Let me start with the two sequences.

The target: MINSHPHSHKKSEPPTEPISKEEALYLALSKIPKGKVITYGDLATLAGRPGAARWAGTMLKRLPKDTTLPWHRVINSHGTLSLREYTHRIELQRARLQEEGILFKGDKIPLSIYRW

The starting binder, a 93-residue minibinder: SKEAVRELFSEAFKGFPMDDRLRRRAAEAKELAIEFPSPREVREFRRAFFRFLLHNPVRNGEDMLKLILLGGVEAARKFGYYELARRLEEIAR

Predicted complex (target, then binder):
């Protein structure tokens, strides 16, 4: 019993069949083309939660470490990669974007060129 | 339910170019997937599909259709719907 015990208080959701916002986010994320980027706000909007950029970032942090979903193609609205919680991944993200053909101007990606 | 399956297909293919052949095959797959009779079975279909999505790149609508079909086959087999699984496999070819 090591891990699970939901705590106590989490209630089951009501029965529902619609695609969850989290599922919609995964679908939107899967479609970002190689060599293009979107912002956290763009991803939230595509997932049906316009204005929820922070939520989108939280969902990206929850992805399995071995995922092939292109989380590296999501950046902030200023064209930079940096969030403090991603410092271990910033070098990986930059390398993947460079491999995909994105040319950085300093630490910024020109969104006018690369935003999908 | 049928509505949940229709919504999944709509969202999965949103934004992909769809030629006539892909559109027809996706519609066929949707009609077969609607045959899952219970919410539990639809939920297992969705779980399988999203597990494939997390671990398989999608570049176009053909890749998306393949992942949906894999999820449908897995769920159909889990619940003993072997003819449905066979029909879904035929679409993948």
């Amino acid at each position: 019993m090591i891990n699970s015990h939901p705590h106590s208080h989490k209630k089951s959701e009501p029965p529902t069949e619609p695609i969850s916002k989290e599922e919609a986010l995964y679908l939107a994320l899967s479609k970002i083309p190689k060599g293009k980027v979107i912002t956290y706000g763009d991803l939230a909007t595509l997932a049906g939660r316009p204005g929820a950029a922070r939520w989108a970032g939280t969902m990206l942090k929850r992805l399995p470490k071995d995922t092939t979903l292109p989380w590296h193609r999501v950046i902030n609205s200023h064209g930079t990669l940096s969030l403090r919680e991603y410092t271990h991944r910033i070098e990986l993200q930059r390398a993947r974007l460079q491999e995909e053909g994105i040319l950085f101007k300093g630490d910024k990606i020109p969104l006018s060129i690369y935003r999908w | 339910s049928k509505e949940a399956v229709r919504e999944l297909f709509s969202e999965a293919f949103k934004g992909f170019p769809m030629d006539d052949r892909l559109r027809r095959r996706a519609a066929e797959a949707k009609e077969l997937a609607i045959e899952f009779p219970s919410p539990r079975e639809v939920r297992e279909f969705r779980r399988a599909f999203f597990r494939f999505l997390l671990h398989n790149p999608v570049r176009n609508g053909e890749d998306m259709l393949k992942l949906i079909l894999l999820g449908g086959v897995e769920a159909a087999r889990k619940f003993g719907y072997y003819e449905l699984a066979r029909r879904l496999e035929e679409i993948a070819r």

The target is a methylated-DNA-[protein]-cysteine S-methyltransferase DNA-binding domain-containing protein from Cellvibrionaceae, and the chain shown may be only one of its domains. The binder sat against one helix and two loops. On the target's helix, E23, Y26, L27, S30 and K31 faced it; P18 and I19 lay on one loop, and P64, D66, T67, T68 and L69 on the other.

The binder's helix 3 covered most of this. F49, F50 and L53 lay on the greasy surface around Y26 and L27, while L54 rested on the target's P64 and L69. R46 formed a salt bridge with E23 and hydrogen-bonded to the backbone of P18. From helix 1, E7 and E11 reached P18 and I19, and the binder's backbone at E11, A12 and K14 hydrogen-bonded to K31.

Everything here was computed, not measured: each effect came from comparing how a structure prediction model scored the interfaces. Each variant was built on the incumbent, the best design so far.

The first variant carried E11Q on helix 1 with L53V and L54W on helix 3. It was probably a much worse binder, so the incumbent stayed. V53 only grazed the target's S30 and L69, where L53 had covered Y26, L27 and S30. W54 gained Y26 and kept P64 and L69, and Q11 kept E11's contacts. The smaller valine probably filled the greasy patch less well, though the three substitutions were never separated.

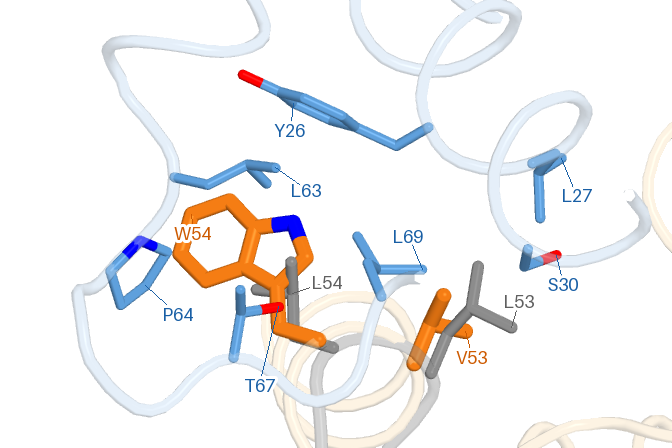
Close-up of L53V and L54W near the target's Y26, L27, P64 and L69, with old side chains gray, new ones orange and the target's residues blue. These views use one predicted model apiece and draw its polar contacts as dashes; some don't hold up in repeat predictions, and the text doesn't count them.

Next came R46T with L53E, both on helix 3. This variant's affinity for the target was estimated to be far lower than the incumbent's, and it was dropped. The model gave no trustworthy placement, so there were no new contacts to read. Uncharged threonine cannot replace arginine's salt bridge with E23, and glutamate puts a charge where L53 had met Y26 and L27. Either could have hurt.

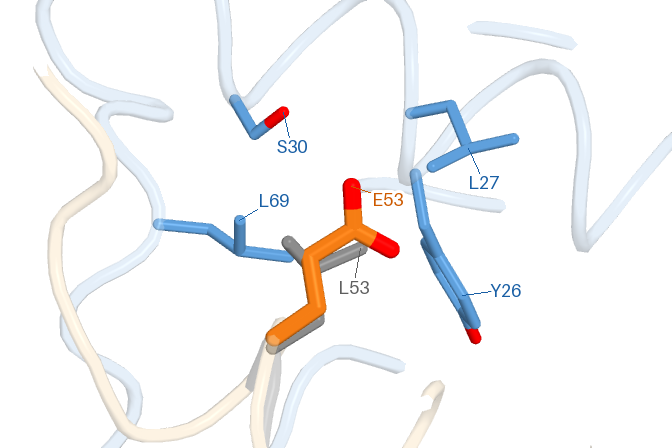
Close-up of L53E, laid onto the earlier design's pose, beside the target's Y26, L27, S30 and L69.

Then K14Y, in the loop after helix 1, with L54Y. Recognition of the target was predicted to be poorer than in the incumbent, which stayed. Y14 kept the backbone hydrogen bond to K31. Y54 held P64 and L69 and added Y26, but L53 lost its own contact with Y26. The larger ring may have gained that contact at its neighbor's expense.

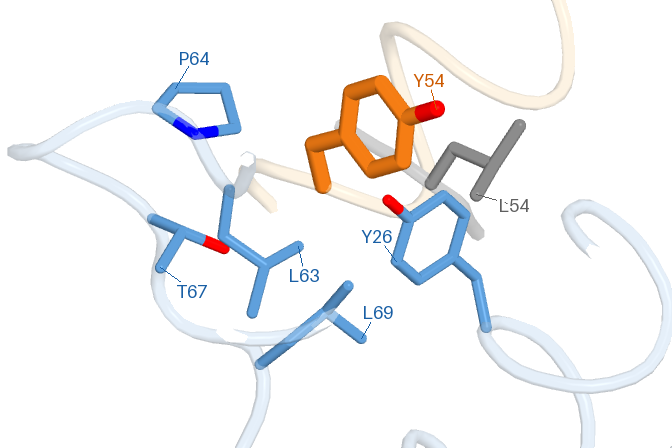
Close-up of L54Y with the target's Y26, L63, P64, T67 and L69.

The next variant changed the same neighboring pair, to L53A and L54E. Following these substitutions, the binder was predicted to bind the target far less tightly, and the incumbent was kept. Again no reliable pose emerged. Alanine offers little surface for Y26 and L27, and glutamate brings a charge to the greasy spot by P64 and L69, a likely mismatch.

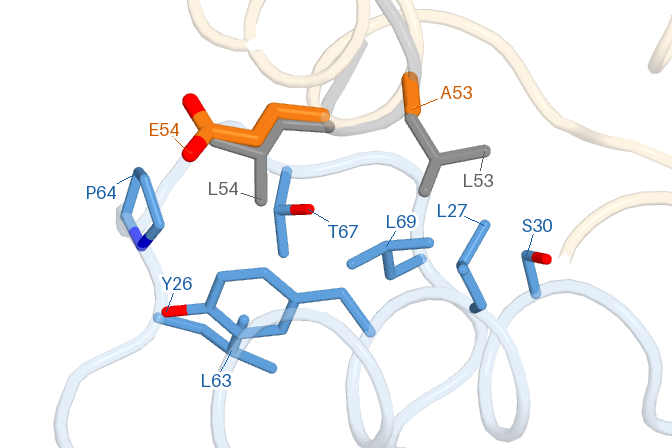
Close-up of L53A and L54E, laid onto the earlier design's pose, with the target's Y26, L27, P64 and L69.

Helix 3 again: F50M, L53D and L54Y. This was probably a much worse binder, and it was not carried forward. The placement was too uncertain to compare contacts. What stood to be lost was F50's cover over E23, Y26 and L27, and L53's over Y26, L27 and S30. A charged aspartate at 53 seems a poor match for that greasy surface, but the variant does not isolate it.

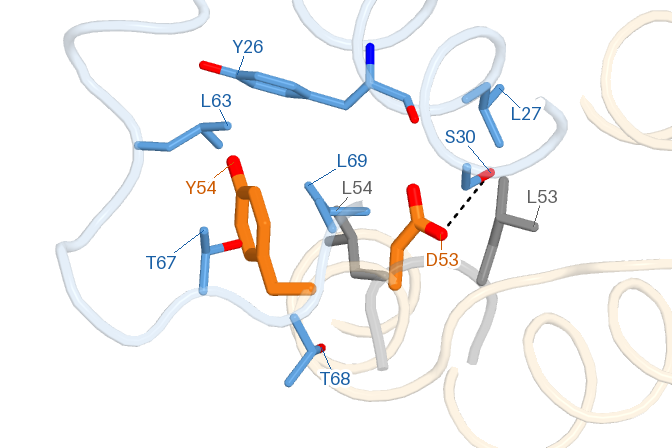
Close-up of L53D and L54Y around the target's Y26, L27, L63, T68 and L69.

R46T returned, now with M64R on helix 4. The variant's affinity was estimated to be far lower than the incumbent's, so nothing changed. The pose was not dependable. R46 had paired its positive charge with E23, which threonine cannot do, while M64 had rested on L27, where arginine would bring a charge. The blame cannot be divided between them.

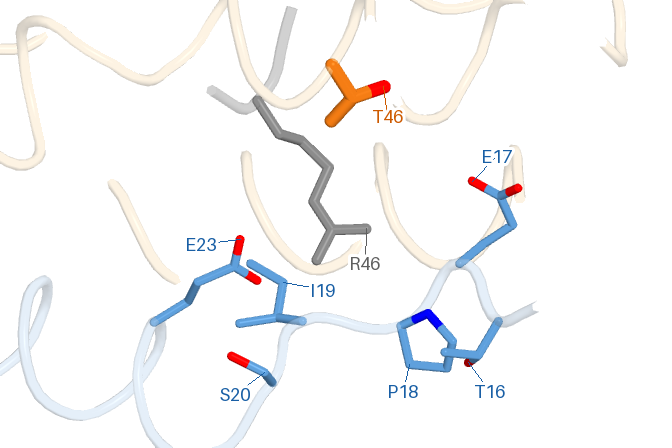
Close-up of R46T, laid onto the earlier design's pose, by the target's P18, I19 and E23.

Then R46Q, F49W and F50L, three substitutions along helix 3. Recognition was predicted to be much poorer than in the incumbent, which held its place. The model was unsure where this binder sat. Glutamine can still hydrogen-bond, but it has no charge to pair with E23, and that may be part of the loss. F49 had covered L27, and F50 had covered E23, Y26 and L27; the effects of tryptophan and leucine there remain unseparated.

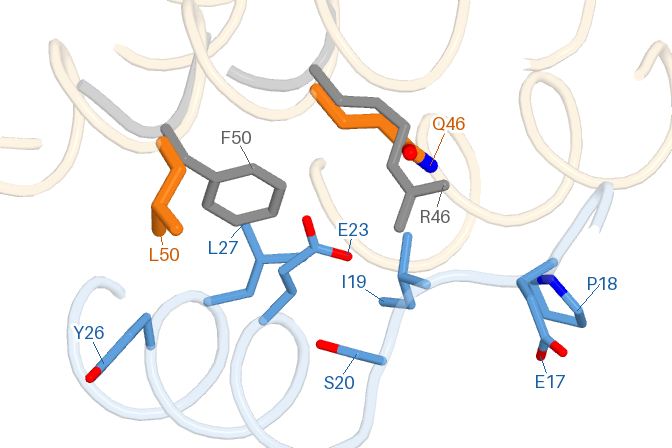
Close-up of R46Q and F50L with the target's P18, E23, Y26 and L27.

Next, E11D and F13M on helix 1, with F50G on helix 3. Following these, the binder was predicted to bind the target far less tightly, and it was set aside. This pose could be read. D11 kept I19 and the backbone bond to K31, and M13 only grazed K31, as F13 had. G50, though, had no more than a faint contact with Y26, and L53 lost S30. R46 gained contacts with I19 and E23, without rescuing the variant. The missing aromatic ring at 50 is the likeliest cause.

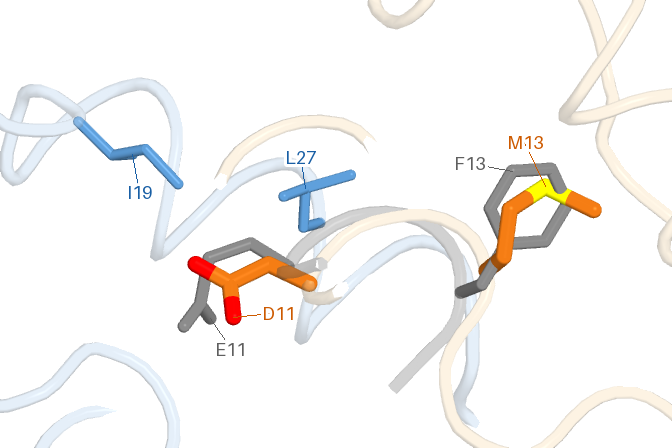
Close-up of E11D and F13M near the target's I19 and L27.

The next variant moved to the start of helix 3 with P39E, adding L84V and E90R on helix 5. It was probably a better binder, and all three substitutions were carried forward. P39 had no steady contact with the target. E39's side chain hydrogen-bonded to T16 and to T16's backbone, while its own backbone bonded to E13 and T16. A4 and V42 now met T16 too, and R40's backbone bonded to E13. Glutamate's hydrogen bonding probably suits this polar stretch, though positions 84 and 90, which touched nothing before or after, may have contributed.

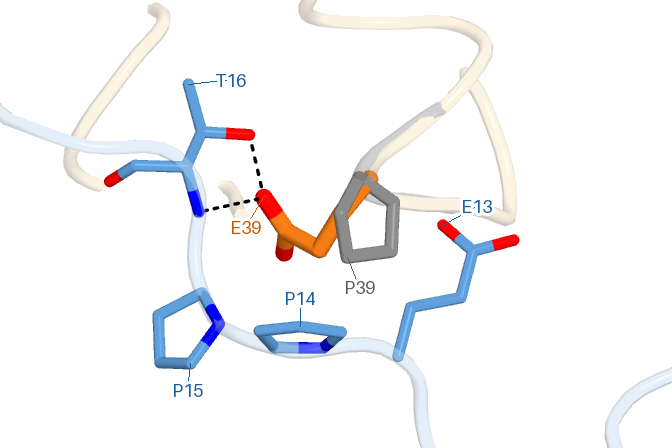
Close-up of P39E, with the old binder laid onto the new pose, at the target's E13, P14, P15 and T16.

On that new incumbent came E11R, R43Y and L53I. The variant's affinity was estimated to be close to the incumbent's, and the incumbent stayed. R11 kept I19 and the backbone bond to K31. Y43 lost R43's contact with T16, and E39 lost its contacts with E13. I53 gave up Y26 and S30 but kept L27 and reached L69. Isoleucine is still greasy, which may be why the patch tolerated it.

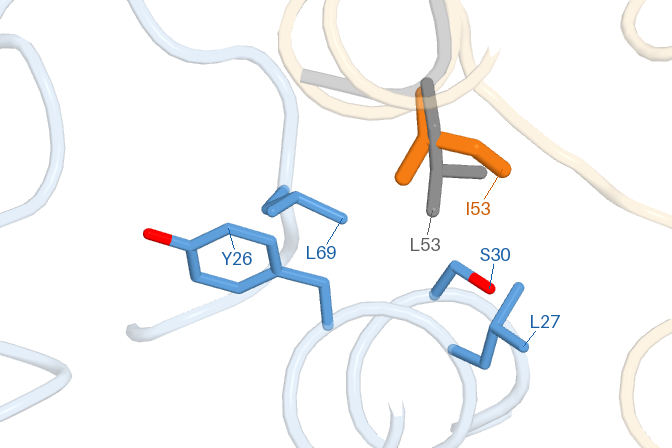
Close-up of L53I with the target's Y26, L27, S30 and L69.

Then S38R, just before helix 3, with Y81M in a distant loop. Recognition of the target was predicted to be improved over the incumbent, and both substitutions were carried forward. The contacts don't explain why: R38 brushed E13 only lightly, as S38 had, and position 81 met nothing either way.

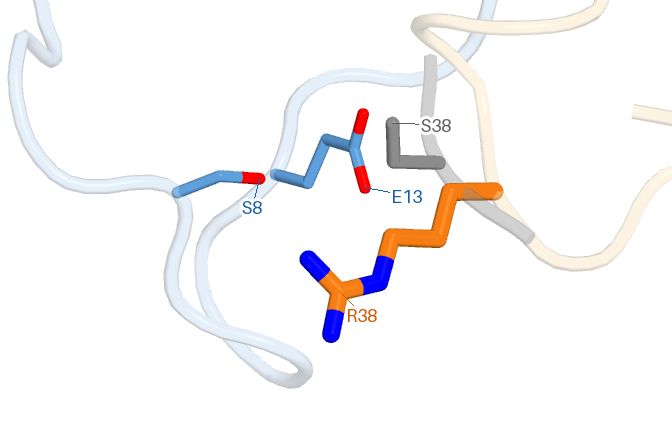
Close-up of S38R near the target's S8 and E13.

Next, K14Y with F49A and F50Q. Following these, the binder was predicted to bind the target far less tightly, and the incumbent remained. No firm pose came back. Two aromatic rings over L27 had given way to a small alanine and a polar glutamine, probably a poor trade on a greasy surface. K14Y's share is unknown.

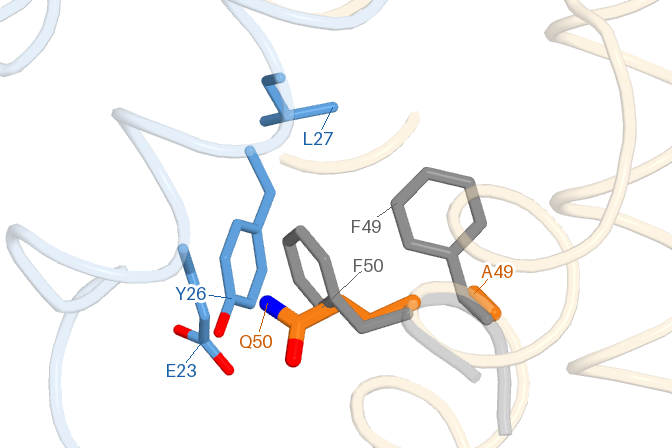
Close-up of F49A and F50Q, laid onto the earlier design's pose, over the target's E23, Y26 and L27.

L54I and H55Y followed, side by side at the end of helix 3. Probably a neutral change, so neither was adopted. I54 kept every contact L54 had, with Y26, P64, L69, T67 and T68. Y55 lost H55's hydrogen bond to D66 but still touched D66, and it gained P64 and a backbone bond to T68. Those exchanges may have balanced out.

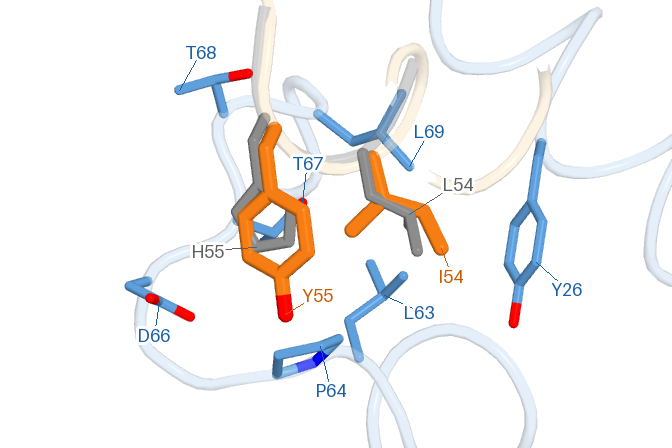
Close-up of L54I and H55Y with the target's Y26, P64, D66, T68 and L69.

L54I came back, this time with R38G. The variant's affinity was estimated to be lower than the incumbent's, and it was dropped. I54 again kept its contacts. G38 lost the light touch on E13, the backbone bonds from E39 and R40 to E13 disappeared, and V42 left T16. Suspicion falls on glycine, which has no side chain, but this variant alone cannot prove it.

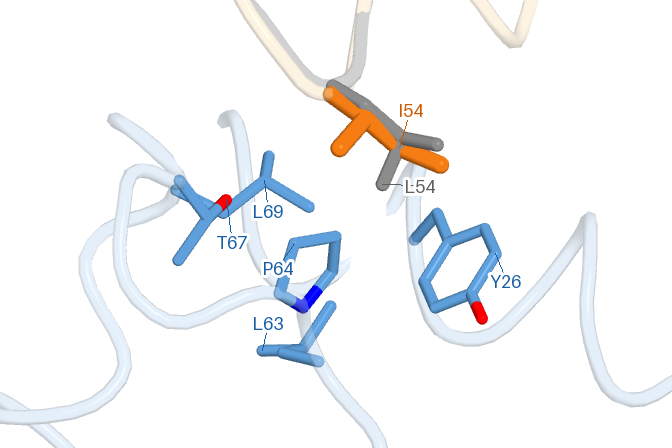
Close-up of L54I with the target's Y26, P64, T67 and L69.

Next, R38Q with R40T. Recognition was predicted to be equal to that of the incumbent, which was retained. Q38 still grazed E13. T40 kept its backbone bond to E13 and added one from its side chain, perhaps offsetting the loss of two positive charges near E13.

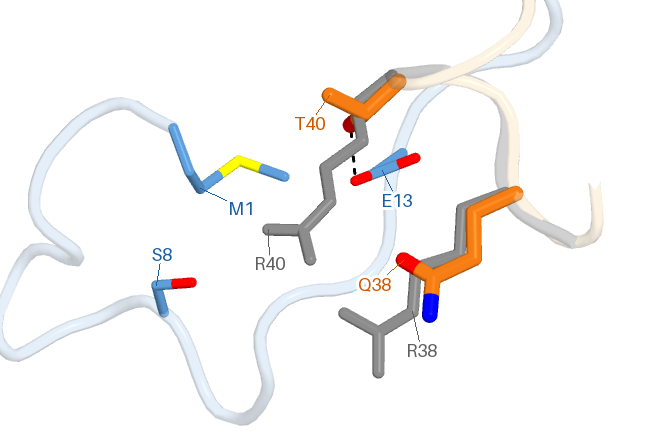
Close-up of R38Q and R40T by the target's M1, S8 and E13.

Then R38G, E39A and L54I together. Following these, the binder was predicted to bind the target less tightly, and the incumbent stayed. A39 lost every steady contact with E13, P15 and T16, as expected of a side chain that cannot hydrogen-bond. A4 left T16, and E7 lost its bond to I19's backbone. I54 held on as before.

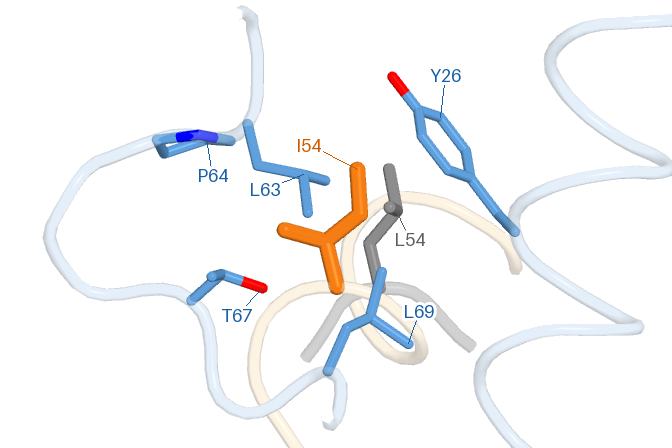
Close-up of L54I, from the variant with R38G and E39A, at the target's Y26, L63, P64 and L69.

A12Y and K14Q came next, at the end of helix 1 and in the loop after it. Probably a much worse binder; the incumbent stood. Both positions kept their backbone bonds to K31, and Y12 even gained L27. But E7 and E11 lost I19, perhaps because the bulky tyrosine disturbed helix 1.

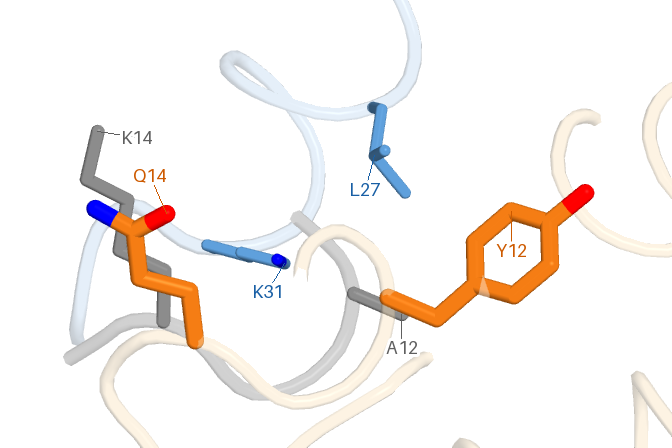
Close-up of A12Y and K14Q near the target's L27 and K31.

Then A4V, E11Q and L54M. The variant's affinity was estimated to be close to the incumbent's, and no substitution was taken up. V4 kept T16. Q11 lost I19 but not the backbone bond to K31. M54 kept L54's contacts and added L63, while E7 and E39 lost some of theirs. Methionine is greasy like leucine, which fits the small effect.

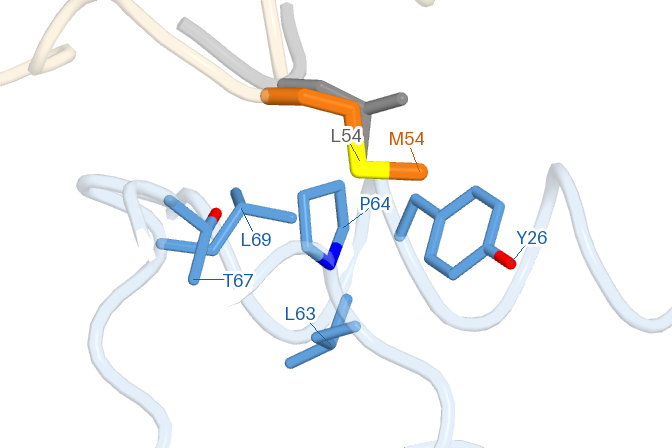
Close-up of L54M with the target's Y26, L63, P64, T67 and L69.

That left the incumbent with P39E, L84V, E90R, S38R and Y81M as the best design overall, predicted to bind far better than the start, with a confidently modelled interface.

The best design: SKEAVRELFSEAFKGFPMDDRLRRRAAEAKELAIEFPREREVREFRRAFFRFLLHNPVRNGEDMLKLILLGGVEAARKFGMYEVARRLERIAR

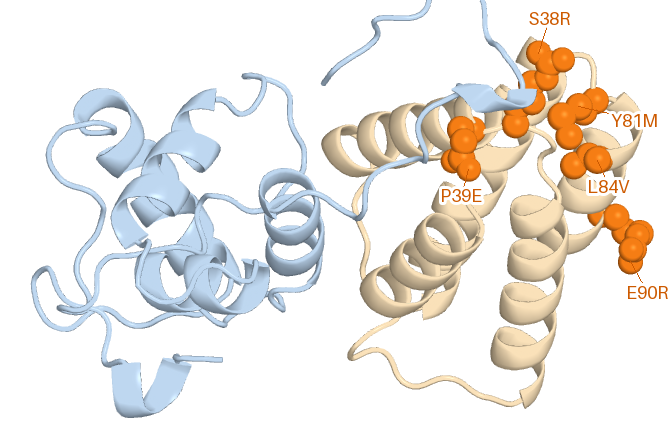
The whole complex, target pale blue and binder pale orange, with the side chains that differ from the start as orange spheres.

So what does this target want from a binder? The predictions favor a greasy helix 3 against Y26 and L27: phenylalanine at 49 and 50, and leucine at 53, where isoleucine also passed. Alanine or an acidic residue at 53 appeared only in much worse variants. Position 54 wants a greasy, unbranched-ring-free side chain: leucine, with isoleucine and methionine tolerated in some combinations, while tyrosine, tryptophan and glutamate came only with losses.

At 46, the predictions favor keeping arginine for E23 and the nearby loop backbone; threonine and glutamine both accompanied large losses. At 39, glutamate suits T16. At 38, arginine or glutamine looks safer than glycine. On helix 1, small alanine at 12 looks wise, whereas position 11 tolerated glutamine and arginine in some variants. K14 is best left alone, though its substitutions never appeared by themselves. Most of these lessons come from combined substitutions, so they remain leanings, and whether any of these designs really binds is unknown.